The target is a phosphotransferase system EIIB component type 2/3 domain-containing protein from Alteribacter.

Target sequence: MKQPITIAVVCGQGMGTSLWLKIQTENVLKSIGISAYVQQIDLGTLPSVHPDVAISVSYMKSKVEGHARSTIFIDNLLQEAELKARLLENPFVNEVKG

Starting antibody Fv, numbered sequentially along each chain: VH: DVQLQESGPSLVKPSQTLSLTCSVTGDSITRDYWSWIRKFPGNRLEYMGYVSIKGSAYYNPSLKSRISITRDTSKNQYYLDLNSVTTEDTATYYCANKNLDYWGQGTLVTVSA VL: DIVLTQSPATLSVTPGNSVSLSCRASQSIQVILHWYQQKSHESPRLLIKFASMRMSGIPSRFSGSGSGTDFTLSINSVETEDFGMYFCQQAYSEPKTFGGGTKLEIK

Computed backbone of the complex, before any changes:
Amino acid sequence: MKQPITIAVVCGQGMGTSLWLKIQTENVLKSIGISAYVQQIDLGTLPSVHPDVAISVSYMKSKVEGHARSTIFIDNLLQEAELKARLLENPFVNEVKG
Amino acid sequence: DVQLQESGPSLVKPSQTLSLTCSVTGDSITRDYWSWIRKFPGNRLEYMGYVSIKGSAYYNPSLKSRISITRDTSKNQYYLDLNSVTTEDTATYYCANKNLDYWGQGTLVTVSA
Amino acid sequence: DIVLTQSPATLSVTPGNSVSLSCRASQSIQVILHWYQQKSHESPRLLIKFASMRMSGIPSRFSGSGSGTDFTLSINSVETEDFGMYFCQQAYSEPKTFGGGTKLEIK
């Protein structure tokens, strides 16, 4: 009944970092049973997309805030546990999780 | 469940201001951006603009300075004002959230002398 | 403004047959293309987001594909309730724009 949420992954550092974060986000969401659409979105396109959740790295905070319904910022890209914790506390993820 | 309902006059005279209200139920309007879209005779859709979570607005440049979109969070409503209308503004007007997931039923506004 | 060109303008089909509706963008919009259905006297209904993500409650006979400038909405085994207008819409850049629509009608 709940519609899948839209999650944008935005990184300012090359395609590899964005792709890695997308894959990790998809893996975490699968592991917690959440239906979501995860898309790499360029910073310039993000305001038009206006996703339910924008996920980026902490140093991008000033460029990403205000362009999504909610934001998640990750300090350590290598720590899946940090990403999982941030997703589990996110209000839109929780609405879908039920 | 989020529901949107347009209200306002169905007939407006040329040169007047077209004013519509969108009433939102089932969620707070502070949680999303809220849009106006219109459909002309002949099935052409035009995205008119939105009001943001912070109350600021975006307007389609095609409407220039004729358009104003505002909101009242205490009533959970947002509004469209379109100034100096002509017969070319005759259309069905829809309210919707920014990403167009939820649409109102639409209201036909005819601009006629 | 990004122009979306839908073809054909009208598509006549016998129920049970399959169809494909085309949407072409004037510049690359990546996959940021959405599809709507609008039946007579109804508001638009979102079918598909981001070219291929079918919304909950939309029958599996609807599917979408494409990226860049060329996008397709496919309907396998058209049912009588599927007749109406279909619009594509881009959210790659403001202002959001819609295609001119394809009317799906009974043959």

All structures and changes in binding here are computed, not measured.

What is the expected binding outcome of VH R31T with VL I32R? Probably much weaker binding than the starting design, our first reference. VH R31 forms a salt bridge with target E95, and VL I32 rests against target V49. The mutant cannot be placed reliably. Threonine cannot supply that salt bridge and arginine is a poor partner for valine, so either could be responsible.

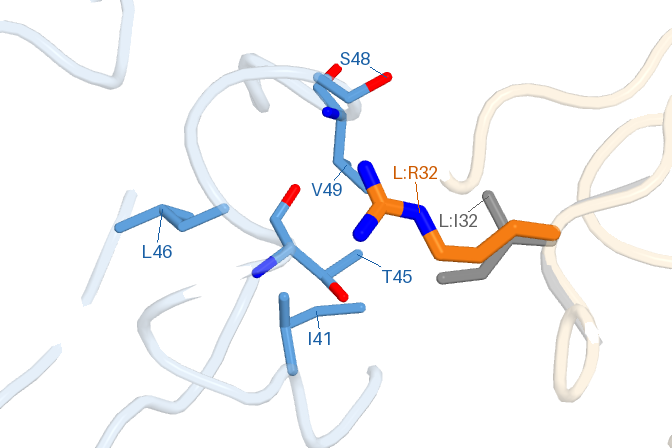
VL I32R overlaid on the reference pose near target T45, S48 and V49, with the old side chain gray, the new one orange and the target's residues blue. In every panel, a dashed line is a polar contact in that particular model; a bond that most other predictions lack is treated as absent in the text.

How should VH Y33A with VL F50L/S56Q/K96I compare with the reference? Binding is likely severely impaired. VH Y33 lies against target H50 and hydrogen-bonds to the G66 backbone, while VL F50 covers target T6, Y37 and V49. Both rings disappear, along with side chains that bond to the backbone of target K2 and S48. No convincing pose emerges, plausibly because so much support goes at once.

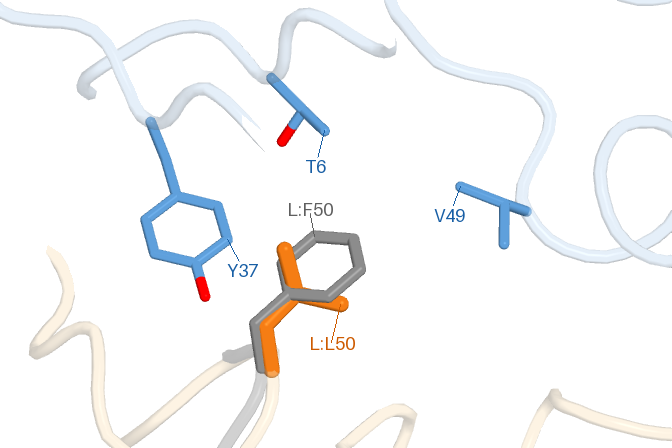
VL F50L overlaid on the reference pose beside target T6, Y37 and V49.

Is the predicted effect of VH K98S with VL V31P/F50L/E94K positive, negative or null? Strongly negative. Serine probably lacks the reach of VH K98, which meets target P47 and H50. VL loses its F50 ring again, and the residues touching target Q39 and S48 change too. The binding mode is too uncertain to apportion blame.

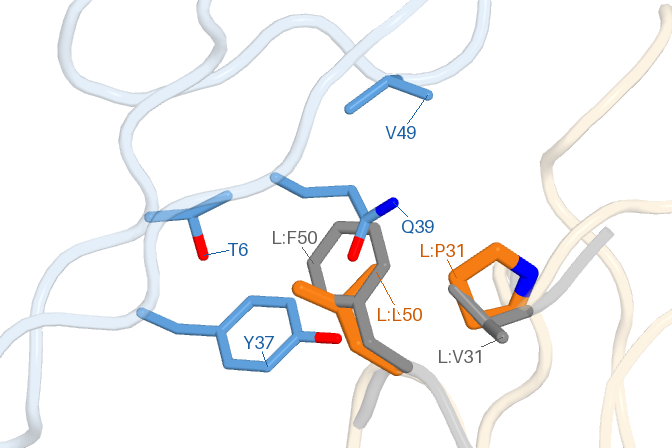
VL F50L/V31P overlaid on the reference pose near target T6, Y37, Q39 and V49.

What should we expect from VH K98R with VL E94L? Probably improved binding, making this the new reference. The lysine bonded to the backbone of target P47; arginine instead bonds to the H50 backbone, forms a salt bridge with D52 and lies against H50 and R69, despite R69's like charge. VL L94 keeps the contact with target S48 and adds P47, a natural partner for a nonpolar side chain.

Nearby, VH D32 gains a salt bridge with target R69, VH Y50 meets target H50 and VH I53 meets R69, while VH N99 and VL K96 lose hydrogen bonds. Either mutation could drive the gain.

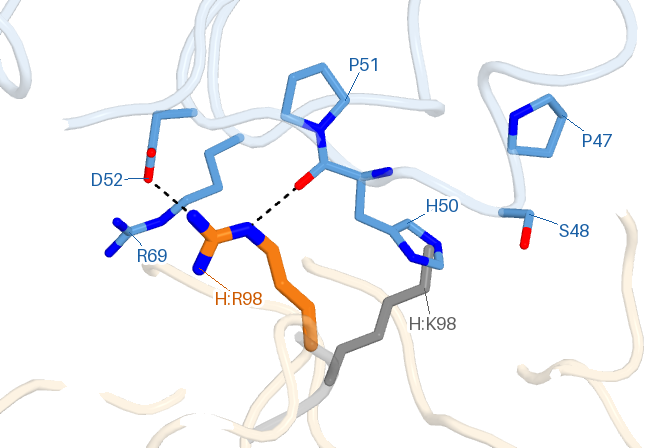
VH K98R among target P47, H50, D52 and R69.

Where does VH A57T/L100F/D101S with VL S93K stand against the reference? Binding is likely improved, and these mutations carry forward. The VH positions make no lasting target contact before or after, and VL position 93 only grazes target S48 as either residue. The contacts do not explain the gain.

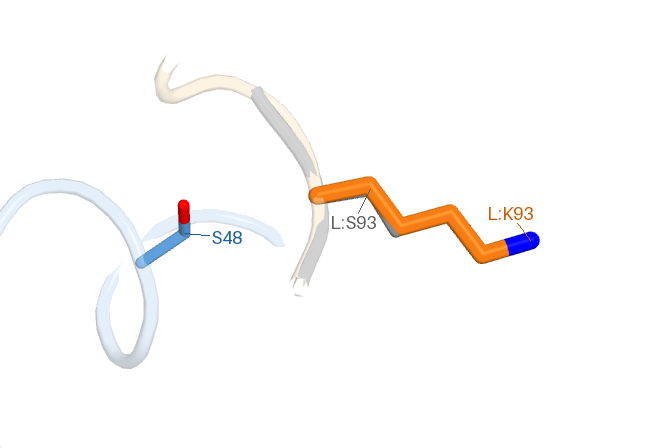
VL S93K beside target S48.

Is the predicted effect of VH I29V/I53P/N99D with VL A91S positive, negative or null? Positive, so the reference moves again. VL S91 keeps alanine's hydrogen bond to target S48, which uses the antibody's backbone. VH positions 29 and 99 stay out of steady contact. VH P53 gives up the contact with target R69, which VH Y33 picks up, and VH R98 loses its bond to the target H50 backbone. These exchanges offer no clear explanation, though a subtle change in loop shape is possible.

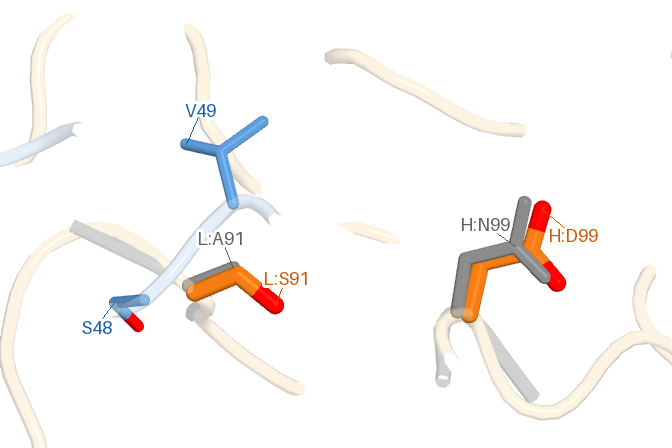
VL A91S and VH N99D, with target S48 and V49.

What is the expected outcome of VH R98Y with VL F50L/Y92K/K93L? Probably greatly diminished binding. Tyrosine cannot replace the salt bridge from VH R98 to target D52, and VL gives up the rings that sit on target Y37 and T45. The mutant finds no dependable pose. F50L has now appeared in several large losses, but always with other mutations.

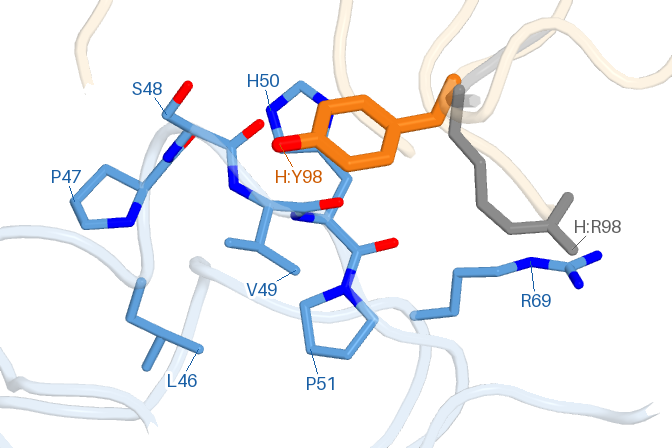
VH R98Y overlaid on the reference pose near target P47, H50 and R69.

How should VH D32L/Y50W with VL S56P/K96S compare with the reference? Binding is likely far weaker, and the pose is unresolved. Leucine removes the charge that pairs VH D32 with target R69, and tryptophan adds bulk against target H50. VL S56 hydrogen-bonds to target K2 and Q3, whereas proline has neither a hydroxyl nor a backbone NH to offer. VL K96 only brushes the target, making it a less obvious suspect.

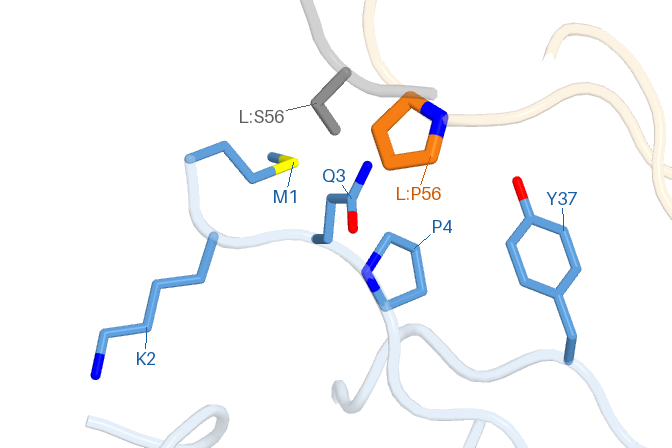
VL S56P beside target M1, K2 and Q3.

Is the predicted effect of VH D32Q/Y33N/R98D with VL K93L positive, negative or null? Strongly negative. The VH mutations dismantle the cluster around target H50 and R69, and D98 would bring a negative charge toward target D52. The antibody moves to a different pose, with VH N33 and D98 skimming target M15 and VL L93 on target Q13. Losing that cluster plausibly unseats it.

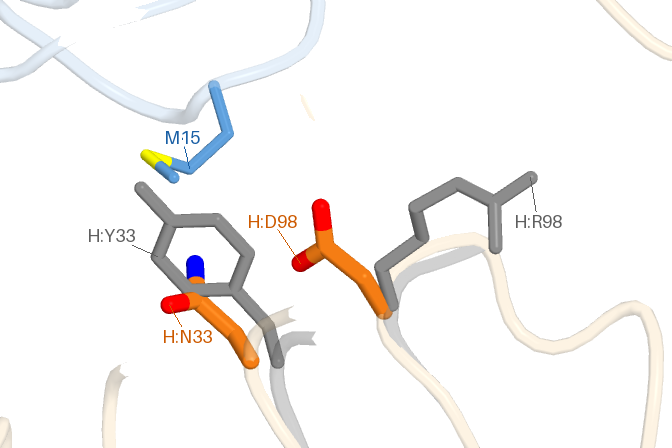
VH Y33N/R98D near target M15, with the reference antibody overlaid on the new pose.

What should we expect from VH Y33T/R98F with VL S91G/Y92W? Probably much weaker binding, with no trustworthy pose. Threonine is too short to copy VH Y33, which spans target H50, A68 and R69. Phenylalanine could lie against H50 but cannot pair with target D52. The VL changes beside target T45 and S48 may also contribute.

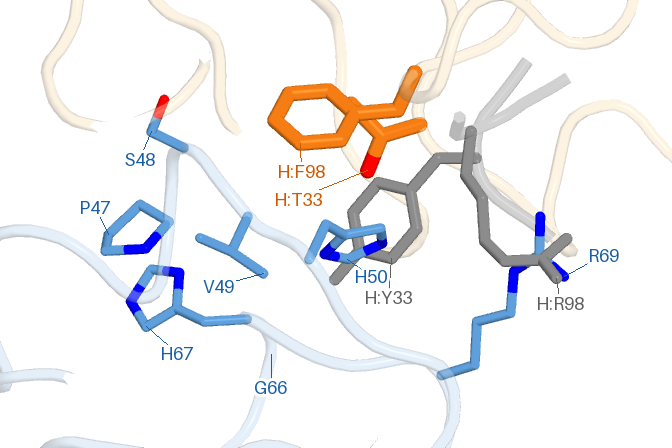
VH R98F/Y33T with target H50, G66 and R69.

Where does VH Y33N with VL S91G stand against the reference? Binding is likely impaired. VH N33 touches and hydrogen-bonds to target H50, but loses tyrosine's bonds to the G66 and A68 backbone and its contact with R69. VH Y50 also leaves target H50, although VH R98 regains its bond there. Since VL G91 preserves the backbone bond to target S48, the missing tyrosine is the likelier cause.

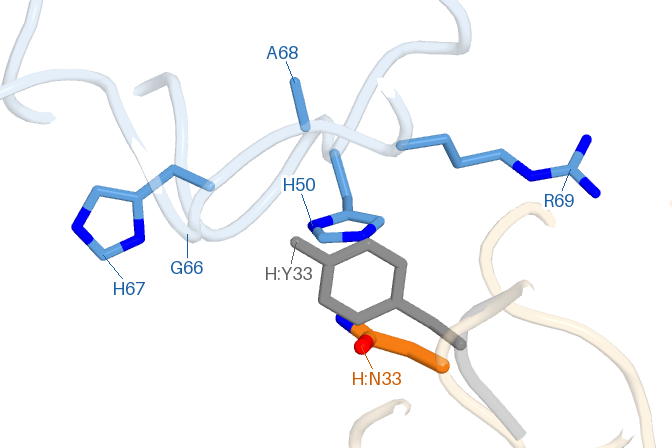
VH Y33N beside target H50, G66, A68 and R69.

Is the predicted effect of VL F50S/M55N/Y92S/L94H positive, negative or null? Strongly negative. VL S50 retains target Y37 but loses T6 and V49, while N55 and S92 keep only glancing contacts with target Q3 and T45, respectively. VL H94 gains a bond to the target P47 backbone, but the pose slips and VL K49 loses its bond to target T6. The smaller polar side chains seem unable to cover this surface.

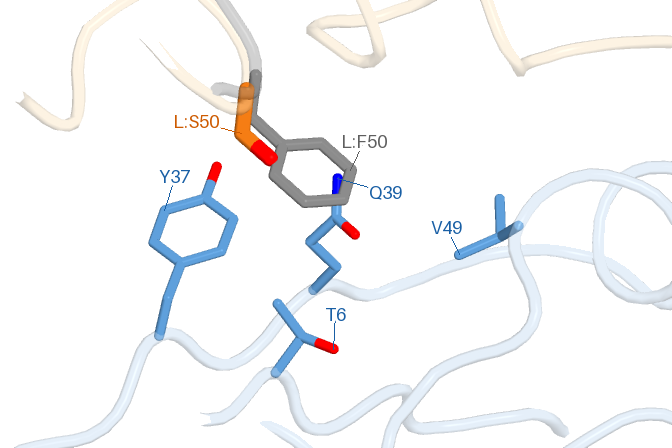
VL F50S beside target T6, Y37 and V49.

What is the expected outcome of VH D32T/Y33L/R98E with VL K96R? Probably greatly diminished binding. The salt bridges from these VH positions to target R69 and D52 vanish, and the antibody relocates: VH L33 meets target M15, and VL R96 bonds to the target G14 backbone. Glutamate at VH 98 reaches farther than aspartate but has the same charge, which presumably suits target D52 no better.

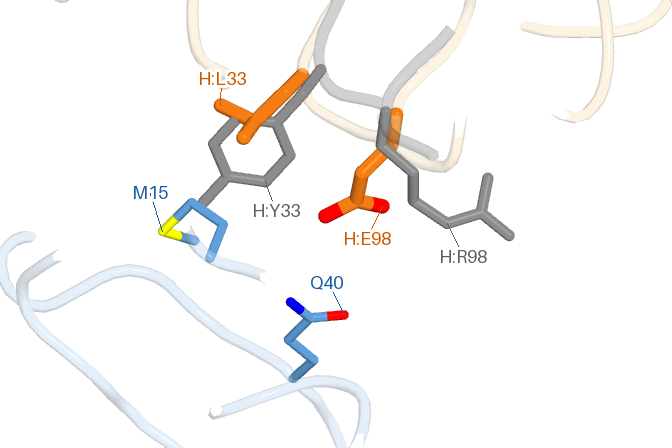
VH Y33L/R98E near target M15 and Q40, with the reference antibody overlaid on the new pose.

How should VL S56Q/Y92K compare with the reference? Binding is likely comparable, and the reference stays. VL Q56 loses the bond to target K2 but keeps the backbone bond to Q3 and lies against M1 and Q3. VL K92 preserves tyrosine's contacts with target T45, adding a hydrogen bond there and a salt bridge with D42. Gains and losses may cancel, and neither mutation looks like the main cause of the earlier losses that included it.

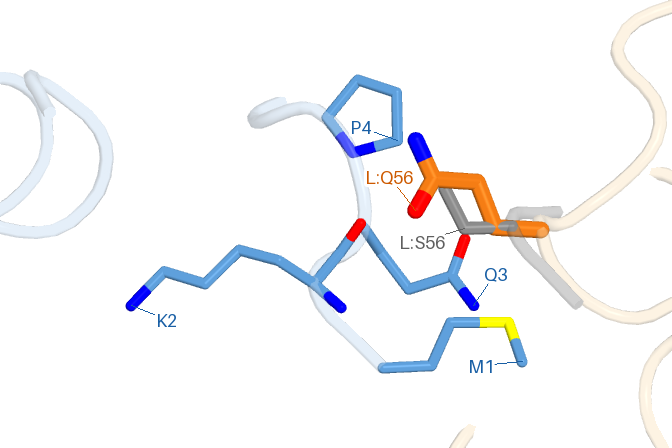
VL S56Q beside target M1, K2 and Q3.

Is the predicted effect of VL M53I/Y92F/L94E/K96V positive, negative or null? Strongly negative. VL I53 loses methionine's contact with target Y37, and the pose changes: VL F92 moves from target T45 to T17, Y59 and L77, while VL E94 and V96 meet target Q13. The starting design held its site with E94, so that reversion alone seems an incomplete explanation.

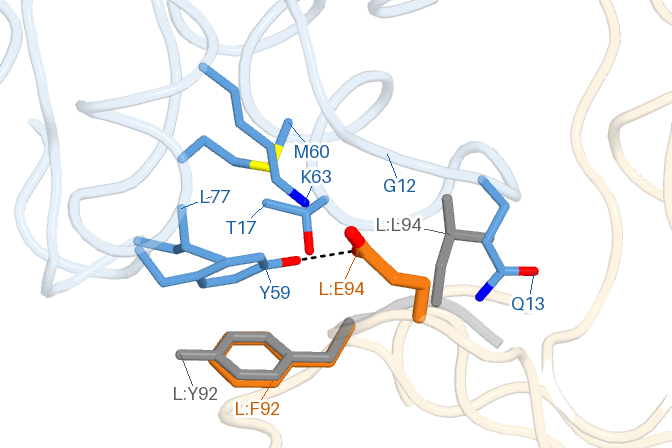
VL Y92F/L94E near target Q13, T17, Y59 and L77, with the reference antibody overlaid on the new pose.

What should we expect from VH Y33S with VL K49S? Probably much weaker binding. Tyrosine's contacts from target H50 across to R69 go, as does the hydrogen bond from framework residue VL K49 to target T6. The antibody adopts another pose in which neither serine holds a steady contact. Shortening side chains on both chains may remove too much support.

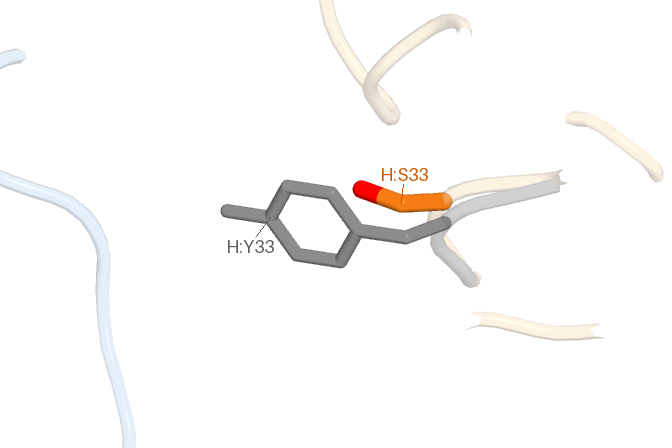
VH Y33S with the reference antibody overlaid on the new pose, where no target residue is close enough to draw.

The best design overall carries VH I29V/I53P/A57T/K98R/N99D/L100F/D101S and VL A91S/S93K/E94L. It has a confidently modelled interface and is predicted to bind far better than the start.

Final sequence: VH: DVQLQESGPSLVKPSQTLSLTCSVTGDSVTRDYWSWIRKFPGNRLEYMGYVSPKGSTYYNPSLKSRISITRDTSKNQYYLDLNSVTTEDTATYYCANRDFSYWGQGTLVTVSA VL: DIVLTQSPATLSVTPGNSVSLSCRASQSIQVILHWYQQKSHESPRLLIKFASMRMSGIPSRFSGSGSGTDFTLSINSVETEDFGMYFCQQSYKLPKTFGGGTKLEIK

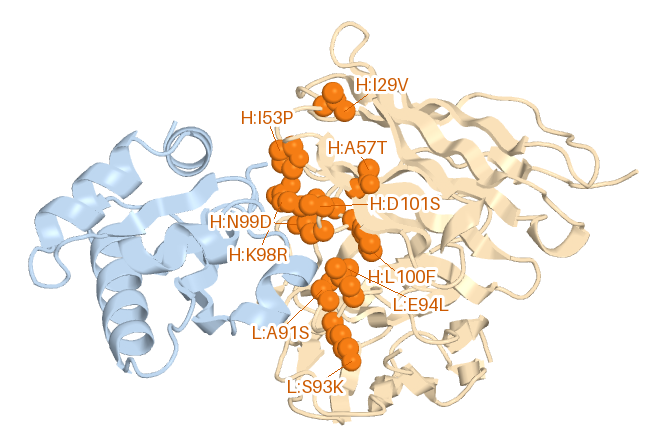
The final complex, with the target pale blue, the antibody pale orange and the mutated side chains as orange spheres.

Around target H50 and R69, the predictions favor aromatic packing flanked by complementary charges. That means tyrosine at VH 33, reaching the backbone of target G66 and A68, and tyrosine at VH 50. It also means arginine at VH 98 for target D52, arginine at VH 31 for target E95, and aspartates at VH 27 and 32 for target R69.

On VL, they favor mostly nonpolar coverage: F50 over target T6, Y37 and V49, I32 on V49, M53 on Y37 and L94 on P47 and S48. VL K49 adds a hydrogen bond to target T6. Positions that bond through their own backbone appear more flexible, with alanine or serine working at VL 91, and glutamine at VL 56 tolerated alongside lysine at VL 92.

The changes to avoid are shrinking VH Y33 or VL F50, removing the charge of VH D32, and putting a neutral or acidic residue at VH 98. Each accompanies a predicted loss whenever it appears, though always in combination, so the evidence is firmer for these groups of contacts than for any single residue.